Student: The target is a methyltransferase type 11 domain-containing protein, possibly just one domain of it: MGRSTRNPTRLLMKRDVWALGPSSNGYPGAFPAGLIKRIKKEGWWGNKRLWMFSGSFKDRGGTTVDINAEVHPDHVADCEQLPFDDESFDFVVLDPPYSALEAQELYGLPYCNIPKVVNEAARVCAPGGRVIMLHRLIPWAGPWENSHKKRLVPEAVIGVYTIAGYTNMRALTVWRKNETLTQWGVE

The starting design is a 64-residue minibinder: MITLKDILVEAMKSLGIDLDPKNDAAVKKISDAAVNMKIDGNIVTLELKRPNGSIATVTVEVED

Predicted structure:
Amino acid sequence: MGRSTRNPTRLLMKRDVWALGPSSNGYPGAFPAGLIKRIKKEGWWGNKRLWMFSGSFKDRGGTTVDINAEVHPDHVADCEQLPFDDESFDFVVLDPPYSALEAQELYGLPYCNIPKVVNEAARVCAPGGRVIMLHRLIPWAGPWENSHKKRLVPEAVIGVYTIAGYTNMRALTVWRKNETLTQWGVE
Amino acid sequence: MITLKDILVEAMKSLGIDLDPKNDAAVKKISDAAVNMKIDGNIVTLELKRPNGSIATVTVEVED
Repeated sequence: MGRSTRNPTRLLMKRDVWALGPSSNGYPGAFPAGLIKRIKKEGWWGNKRLWMFSGSFKDRGGTTVDINAEVHPDHVADCEQLPFDDESFDFVVLDPPYSALEAQELYGLPYCNIPKVVNEAARVCAPGGRVIMLHRLIPWAGPWENSHKKRLVPEAVIGVYTIAGYTNMRALTVWRKNETLTQWGVE
Repeated sequence: MITLKDILVEAMKSLGIDLDPKNDAAVKKISDAAVNMKIDGNIVTLELKRPNGSIATVTVEVED
């Protein structure tokens, strides 16, 4: 999309790279060491937390969802159709498989539709909350096309790699769920 | 020329809000919520206080 001929201001999005430690417990699906600490440092942590594609990850104060019952998530469900009401969480993290091949070979699971799972994350996230995705792809890739544009505002894109051994570069994409004028006392 | 209103409209977009600059009452309400503004070159950082007391910190880049 083109800009207007008068565009005197624009939003700033944080861009950074984090060099993190290797995962402490396992390989497929485990978060790099220090990732959550960095998320908290940025002020992105929430009180009503949801972890989609959680694998074996546990969060005592939060809720985990995975389609694989063997990893004992709080909810066994398909993240394309979450069993939660709209706006139930203020912090939603998703770490989906990176490709159809990876889903099958590493997890033994069907590949997911990334736009659908991001749209579900946006639906269950409350106004002003955060949706955070760890993935090889950056769903918001340019000025014009984003299926969740009406509900999410980009806040950061962080390159993530581990400093030990062989590793893939991943992206941590952070969105904020749209607020409303009513929240600001405007009728 | 860049006005405070222009900055407020853009800042509210970072919260996902389309503030109508012609709605004087809404603009005044948001303007009154601004409790701090810091300018560093072409970067403007606003602190806006919500009715519930929490602070939104938003950053706007001003061209030229």

Where does it sit?

Tutor: Mainly on two stretches of the target. The binder's third strand and first helix meet target Pro8 to Leu12. Its helices, loops and sheet also meet target Arg176 to Val186, surrounding Trp184. Every structure and effect here comes from computational prediction, not measurement.

Student: Binder loop residue Pro51 rests against target Gln183 and Trp184. Would Pro51→Thr bind more weakly or more strongly?

Tutor: More weakly, the prediction says. Threonine keeps the Trp184 contact and hydrogen-bonds to the Gln183 backbone, but proline's rigidity may matter more to this loop.

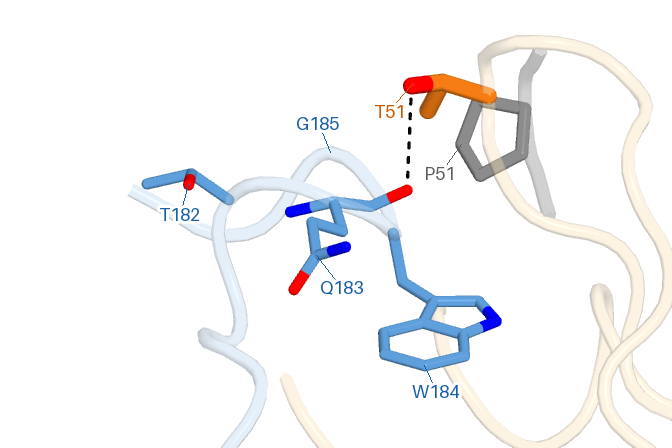
Pro51→Thr beside target Gln183 and Trp184, with the old side chain gray, the new one orange and target residues blue. Only one of the repeated predictions is pictured each time, with dashes for its possible hydrogen bonds; only those that persist from model to model count as bonds in the text.

Student: In the binder's first helix, Ala11 has no steady contact and Ser14 touches target Leu11. In the following loop, Gly16 grazes target Val153, Asn178 and Glu179, and Leu19 grazes Leu181. Is Ala11→Asp + Ser14→Asp + Gly16→Lys + Leu19→Ala better or worse?

Tutor: Far worse; predicted binding drops, and the binder cannot be placed reliably. The added charges may be poorly tolerated, but no swap is isolated.

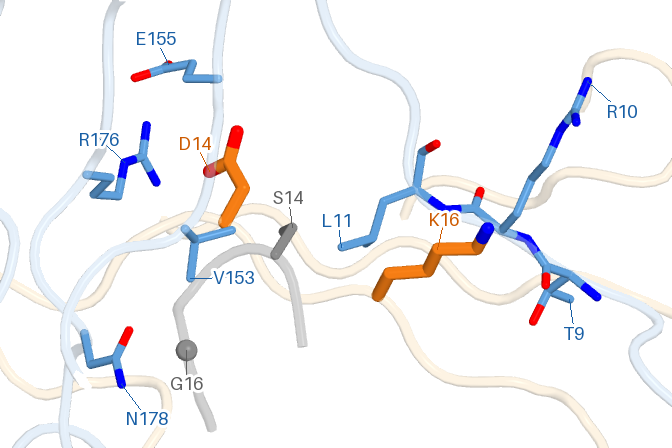
Gly16→Lys and Ser14→Asp, overlaid on the earlier pose, near target Leu11, Val153 and Arg176.

Student: Binder Glu61, on the third strand, makes a backbone hydrogen bond and a salt bridge with target Arg10 and touches Leu12. Does Leu19→Ala + Glu61→Asn disrupt association?

Tutor: Yes, modelled association is disrupted. Neither new residue holds a steady contact, and binder Ile2 and Glu10 let go of target Pro8 and Thr9. Losing the Arg10 pairing may loosen that whole edge.

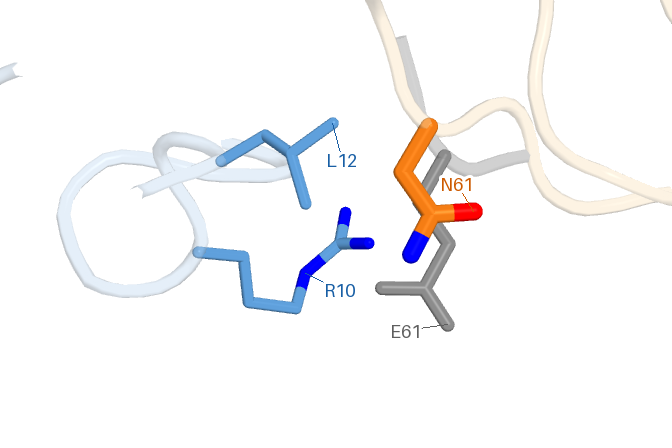
Glu61→Asn beside target Arg10 and Leu12.

Student: Binder helix residue Glu10 lies against target Thr9 to Leu11, hydrogen-bonding to Thr9 and the Leu11 backbone. Strand residue Thr59 touches target Leu12. How does Glu10→Gln + Thr59→Ser change affinity?

Tutor: It is predicted to raise it, so this becomes the working design. Gln10 keeps those contacts except the Leu11 backbone bond, while Ser59 only brushes Leu12. The contacts don't explain the gain.

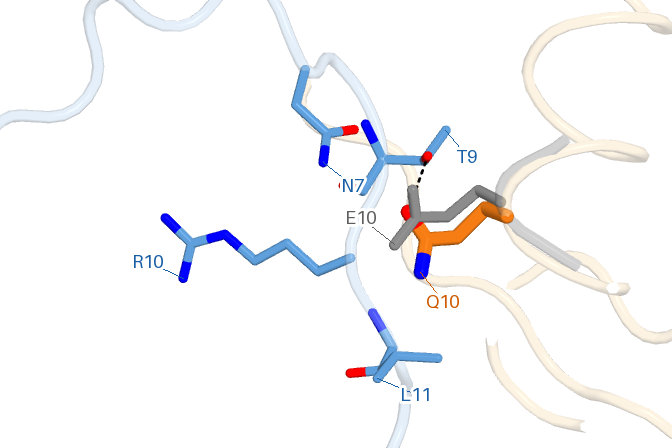
Glu10→Gln beside target Thr9, Arg10 and Leu11.

Student: Binder Ile43, on the second strand, touches target Leu12, while Gln10, Pro51 and Glu61 still meet target Thr9, Trp184 and Arg10 respectively. Where does Gln10→Ser + Ile43→Trp + Pro51→Leu + Glu61→Gln stand?

Tutor: Far behind the working design in predicted binding. Trp43 still touches Leu12 and Leu51 spans target Gln183 to Gly185, but Ser10 only skims Leu11 and Gln61 has no lasting contact. The lost bonds to Thr9 and Arg10 may contribute.

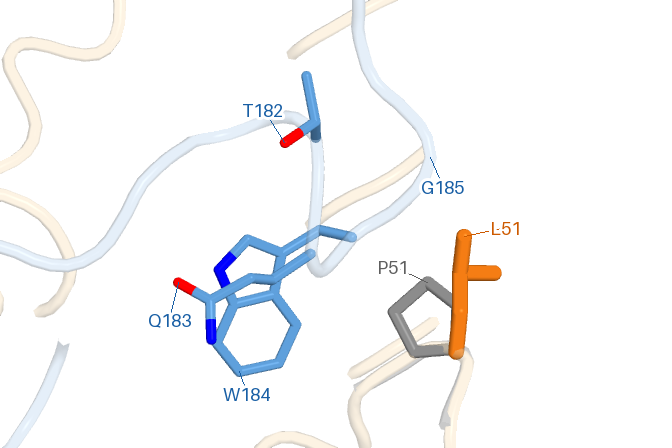
Pro51→Leu near target Gln183 to Gly185, with the old binder overlaid on the new pose.

Student: Binder strand residues Leu48 and Ala56 flank target Trp184, Glu63 in the tail pairs backbones with target Pro8, and Gln10 bonds to Thr9. What's the outcome of Gln10→Lys + Leu48→Lys + Ala56→Thr + Glu63→Ile?

Tutor: A large predicted reduction in binding, with no trustworthy pose. Putting lysine's charge into the nonpolar pocket around Trp184 is one plausible cause.

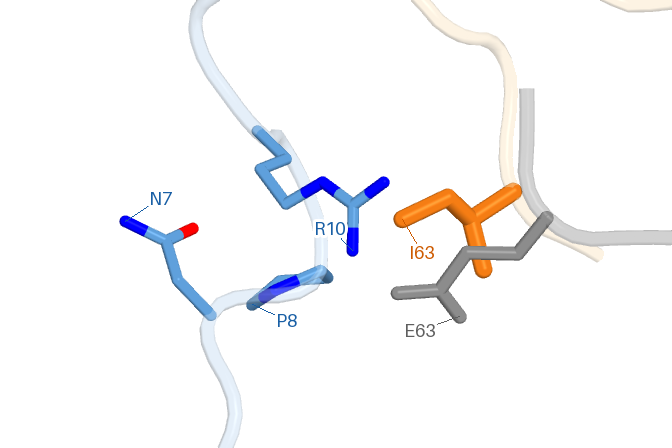
Glu63→Ile near target Asn7, Pro8 and Arg10.

Student: Would Gln10→Asn alone, shortening the side chain that lies along target Thr9 to Leu11, bind more weakly or more strongly?

Tutor: More strongly, by prediction, and it joins the working design. Asn10 hydrogen-bonds to Thr9, now including its backbone, and binder Asp6 gains backbone hydrogen bonds to target Asn7 and Thr9. The shorter amide may let the helix settle closer.

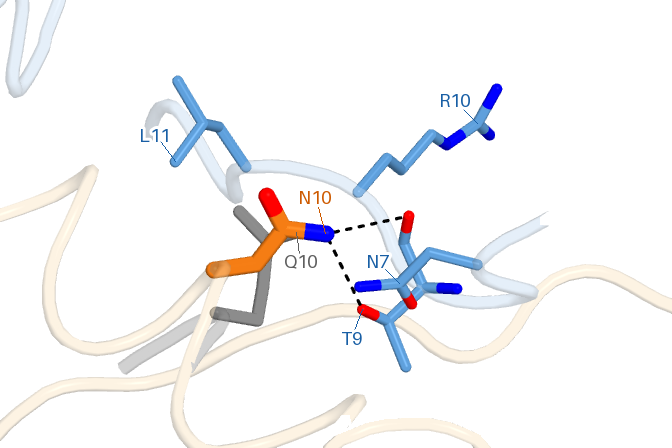
Gln10→Asn beside target Asn7 and Thr9.

Student: Binder Met12, in the first helix, touches target Trp184. Lys29, in the second, touches target Gly185 and Val186. If I ordered Met12→Tyr + Lys29→Gln, should I expect better or worse?

Tutor: Far worse; computed binding drops. Yet Tyr12 still meets Trp184, and Gln29 touches Val186 and bonds to the Gly185 backbone. The contacts leave this unexplained, though a rigid ring might fit less well than flexible methionine.

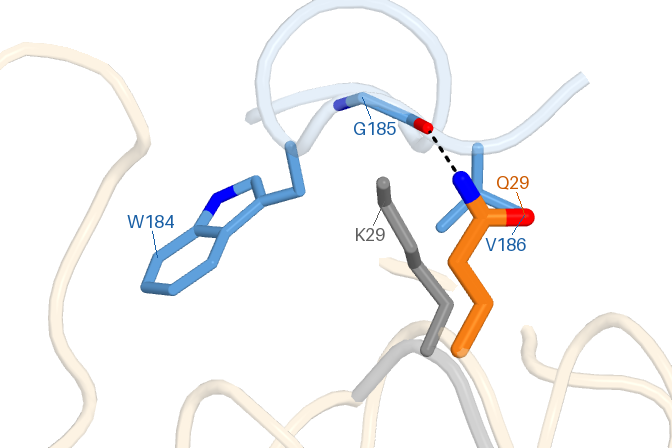
Lys29→Gln beside target Trp184, Gly185 and Val186.

Student: Binder Pro51 sits on target Gln183 and Trp184, and Glu61 forms a salt bridge with target Arg10. Does Pro51→Asn + Glu61→Gln disrupt association?

Tutor: Yes, severely, in the model. Asn51 adds a backbone bond to Gln183. Gln61 keeps its backbone pairing but, being neutral, loses the salt bridge, and binder Val60 leaves target Thr9. Lost charge, a looser loop or both could be responsible.

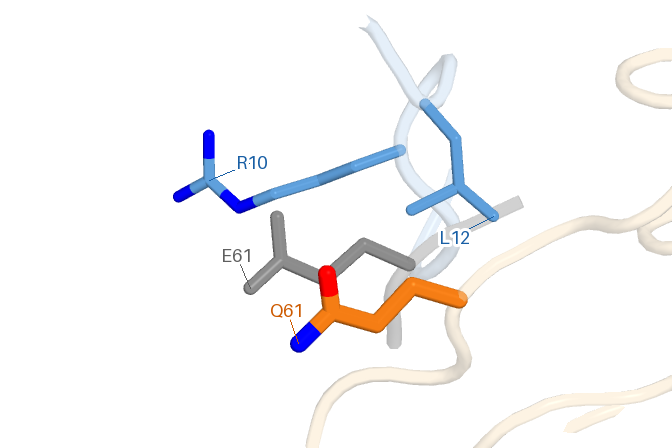
Glu61→Gln beside target Arg10 and Leu12.

Student: At the binder's ends, Met1 has no steady contact, Ile2 touches target Pro8, and Glu63 touches Pro8 and Arg10. Binder Ser14 now only grazes target Leu11, Val153 and Arg176. How does Met1→Ser + Ile2→Val + Ser14→Gly + Glu63→Leu change affinity?

Tutor: It raises predicted affinity, and all four swaps enter the working design. Ser1, Val2 and Gly14 behave much like their predecessors. Leu63 keeps the Pro8 backbone bond and covers Thr9 as well. Binder Asn10 gains a hydrogen bond to target Asn7, and Thr57 a backbone bond to target Arg176. Broader packing may help, but the credit belongs to the group.

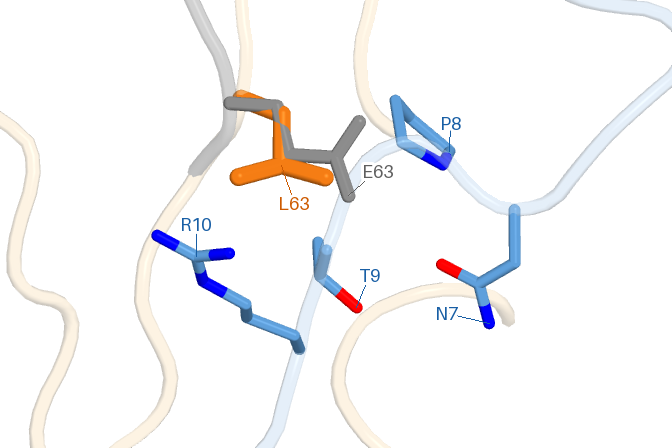
Glu63→Leu beside target Pro8, Thr9 and Arg10.

Student: Binder helix residue Asp6 bonds to target Asn7 and Thr9. Loop residue Ile17 lies on target Glu179 to Leu181, its neighbour Asp18 brushes Leu181, and Leu48 touches Trp184. Where does Asp6→Ser + Ile17→Leu + Asp18→Asn + Leu48→Ala stand?

Tutor: Behind the working design, as modelled. Leu17 and Ala48 both touch Trp184 and Asn18 changes little, but Ser6 loses those bonds and binder Met12 leaves Trp184. Both parts of the site may loosen.

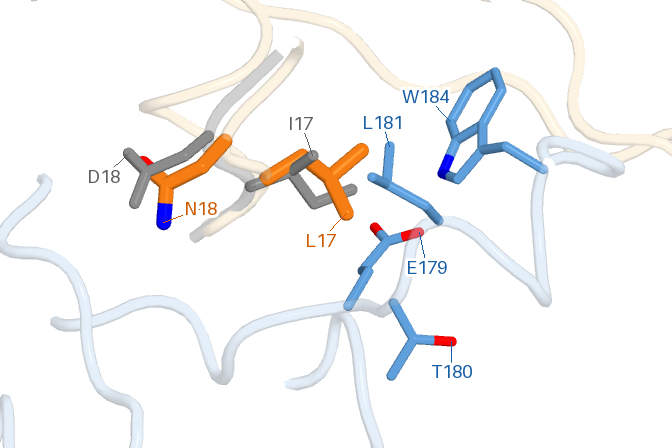
Ile17→Leu and Asp18→Asn near target Glu179, Leu181 and Trp184.

Student: On the binder's strands, Lys49 skims target Trp184 and Val58 skims Leu11 and Arg176. With Asp6 and Asp18 placed as before, what comes of Asp6→Ala + Asp18→Ser + Lys49→Phe + Val58→Thr?

Tutor: A large reduction in expected binding. All the new residues make only faint contact. Binder Asn10 loses its bond to the target Thr9 backbone, and Ser59 its backbone pairing with target Leu12. Both variants replacing Asp6 thin this network, which suggests aspartate supports it.

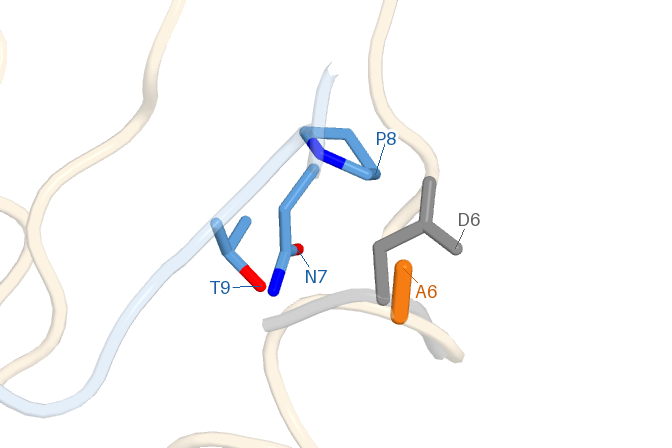
Asp6→Ala beside target Asn7, Pro8 and Thr9.

Student: In the binder's helices, Val9 grazes target Asn7 and Ile30 touches Trp184 and Val186. Strand residue Arg50 forms a salt bridge with target Glu179 and touches Trp184, while Leu63 covers target Pro8 to Arg10. Would Val9→Gly + Ile30→Asp + Arg50→Gly + Leu63→Ala be weaker or stronger?

Tutor: Far weaker, by prediction, with no dependable placement. Glycines may destabilize the fold, and aspartate is a poor substitute for a nonpolar pocket wall.

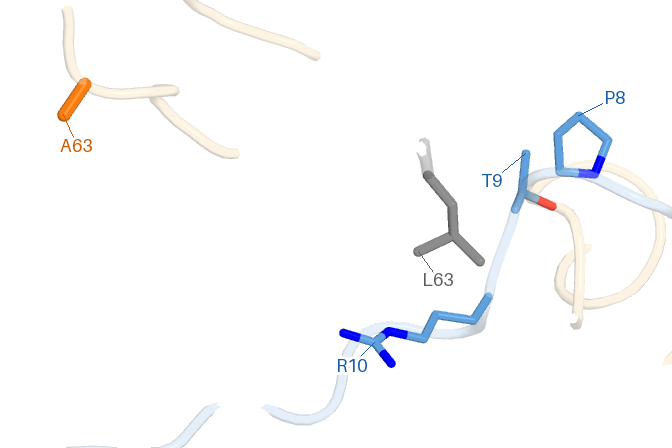
Leu63→Ala, overlaid on the earlier pose, near target Pro8, Thr9 and Arg10.

Student: Binder Lys49 hardly reaches target Trp184. If I ordered Lys49→Val, would it bind better or worse?

Tutor: Neither; predicted binding is about the same, and the working design keeps lysine. Valine hardly reaches Trp184 either, so this side chain probably adds little to the interface.

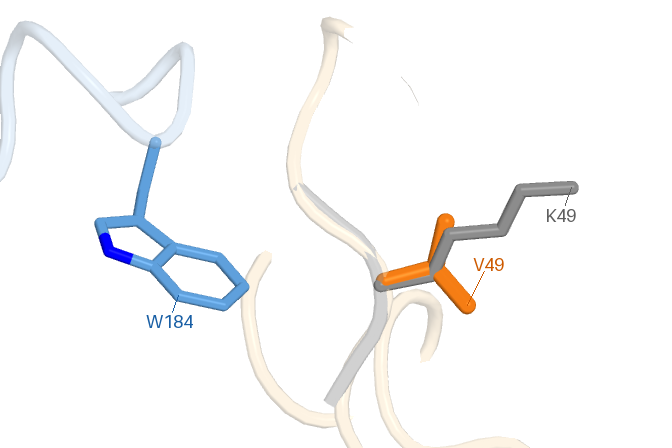
Lys49→Val near target Trp184.

Student: Binder Leu19 brushes target Leu181, Pro51 sits on Gln183 and Trp184, strand residue Val60 touches Thr9, and Leu63 covers Pro8 to Arg10. Does Leu19→Ser + Pro51→Thr + Val60→Ile + Leu63→Ile disrupt association?

Tutor: Yes, predicted association is badly disrupted. Ile63 keeps its contacts, Ile60 adds target Leu11 and Thr51 bonds to Gln183. However, Ser19 loses touch, and binder Met12, Leu15 and Ile17 come off target Trp184, Arg176 and Thr180 respectively. Pro51→Thr was unfavorable alone, so it probably contributes.

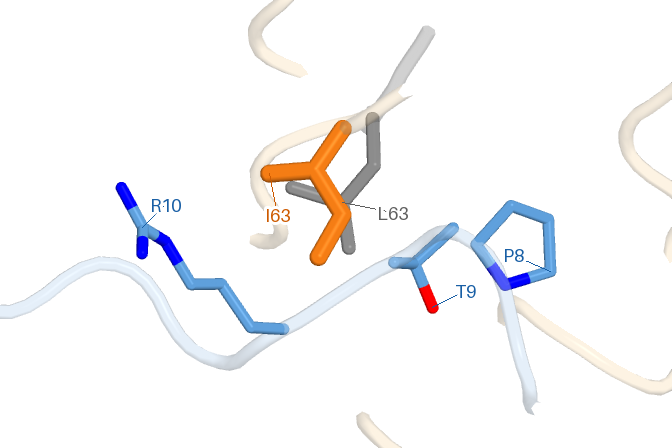
Leu63→Ile beside target Pro8, Thr9 and Arg10.

Student: Binder Arg50 pairs with target Glu179 and lies against Trp184. How does Arg50→Gly alone change affinity?

Tutor: It lowers predicted affinity sharply. The salt bridge disappears and Gly50 scarcely meets Trp184. Binder Ala56 also leaves Trp184, and Thr57 loses its bond to target Arg176. Arginine likely supplies both charge and a pocket wall, and glycine may also slacken the strand.

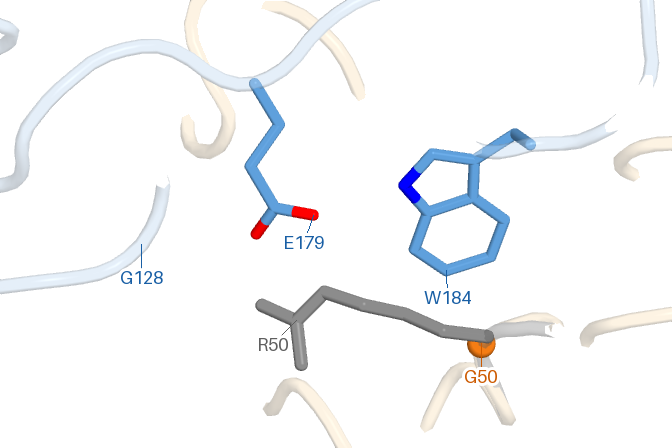
Arg50→Gly near target Gly128, Glu179 and Trp184.

Student: Which design comes out best overall?

Tutor: The working design carrying Met1→Ser + Ile2→Val + Glu10→Asn + Ser14→Gly + Thr59→Ser + Glu63→Leu. It is predicted to bind far better than the start, with a confidently modelled interface.

Its sequence is: SVTLKDILVNAMKGLGIDLDPKNDAAVKKISDAAVNMKIDGNIVTLELKRPNGSIATVSVEVLD

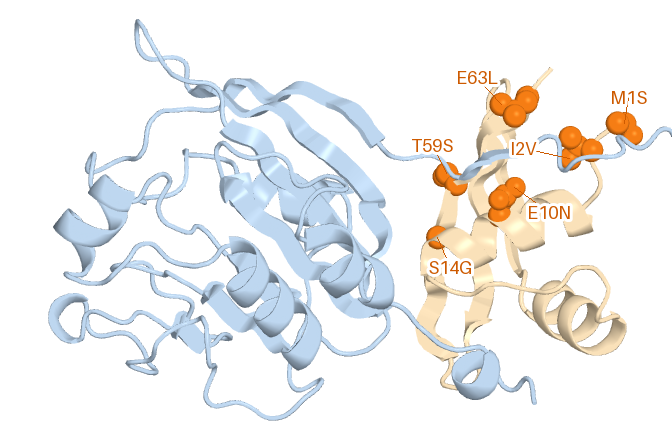
The final complex, with the target pale blue, the binder pale orange and side chains that differ from the start as orange spheres.

Student: So what does this target want from a binder?

Tutor: The predictions favor two grips. One encloses target Trp184 in a largely nonpolar pocket of binder Met12, Leu15, Ile30, Ala33, Leu48 and Ala56. Single swaps support keeping proline at 51 and, at 50, the arginine that pairs with target Glu179.

The other follows target Asn7 to Leu12, with backbone pairing from binder positions 59, 61 and 63. A short, neutral amide at binder position 10 has the clearest support. Asp6, a negative charge at 61 facing target Arg10, and leucine at 63 also look favorable, though that evidence comes from combined swaps.

The predictions argue against putting charges at 30 or 48, or shrinking the pocket's walls, though only the loss of Arg50 is isolated. Nor is an extra hydrogen bond enough: every replacement of Pro51 gains one, and every variant carrying such a swap is predicted to bind worse.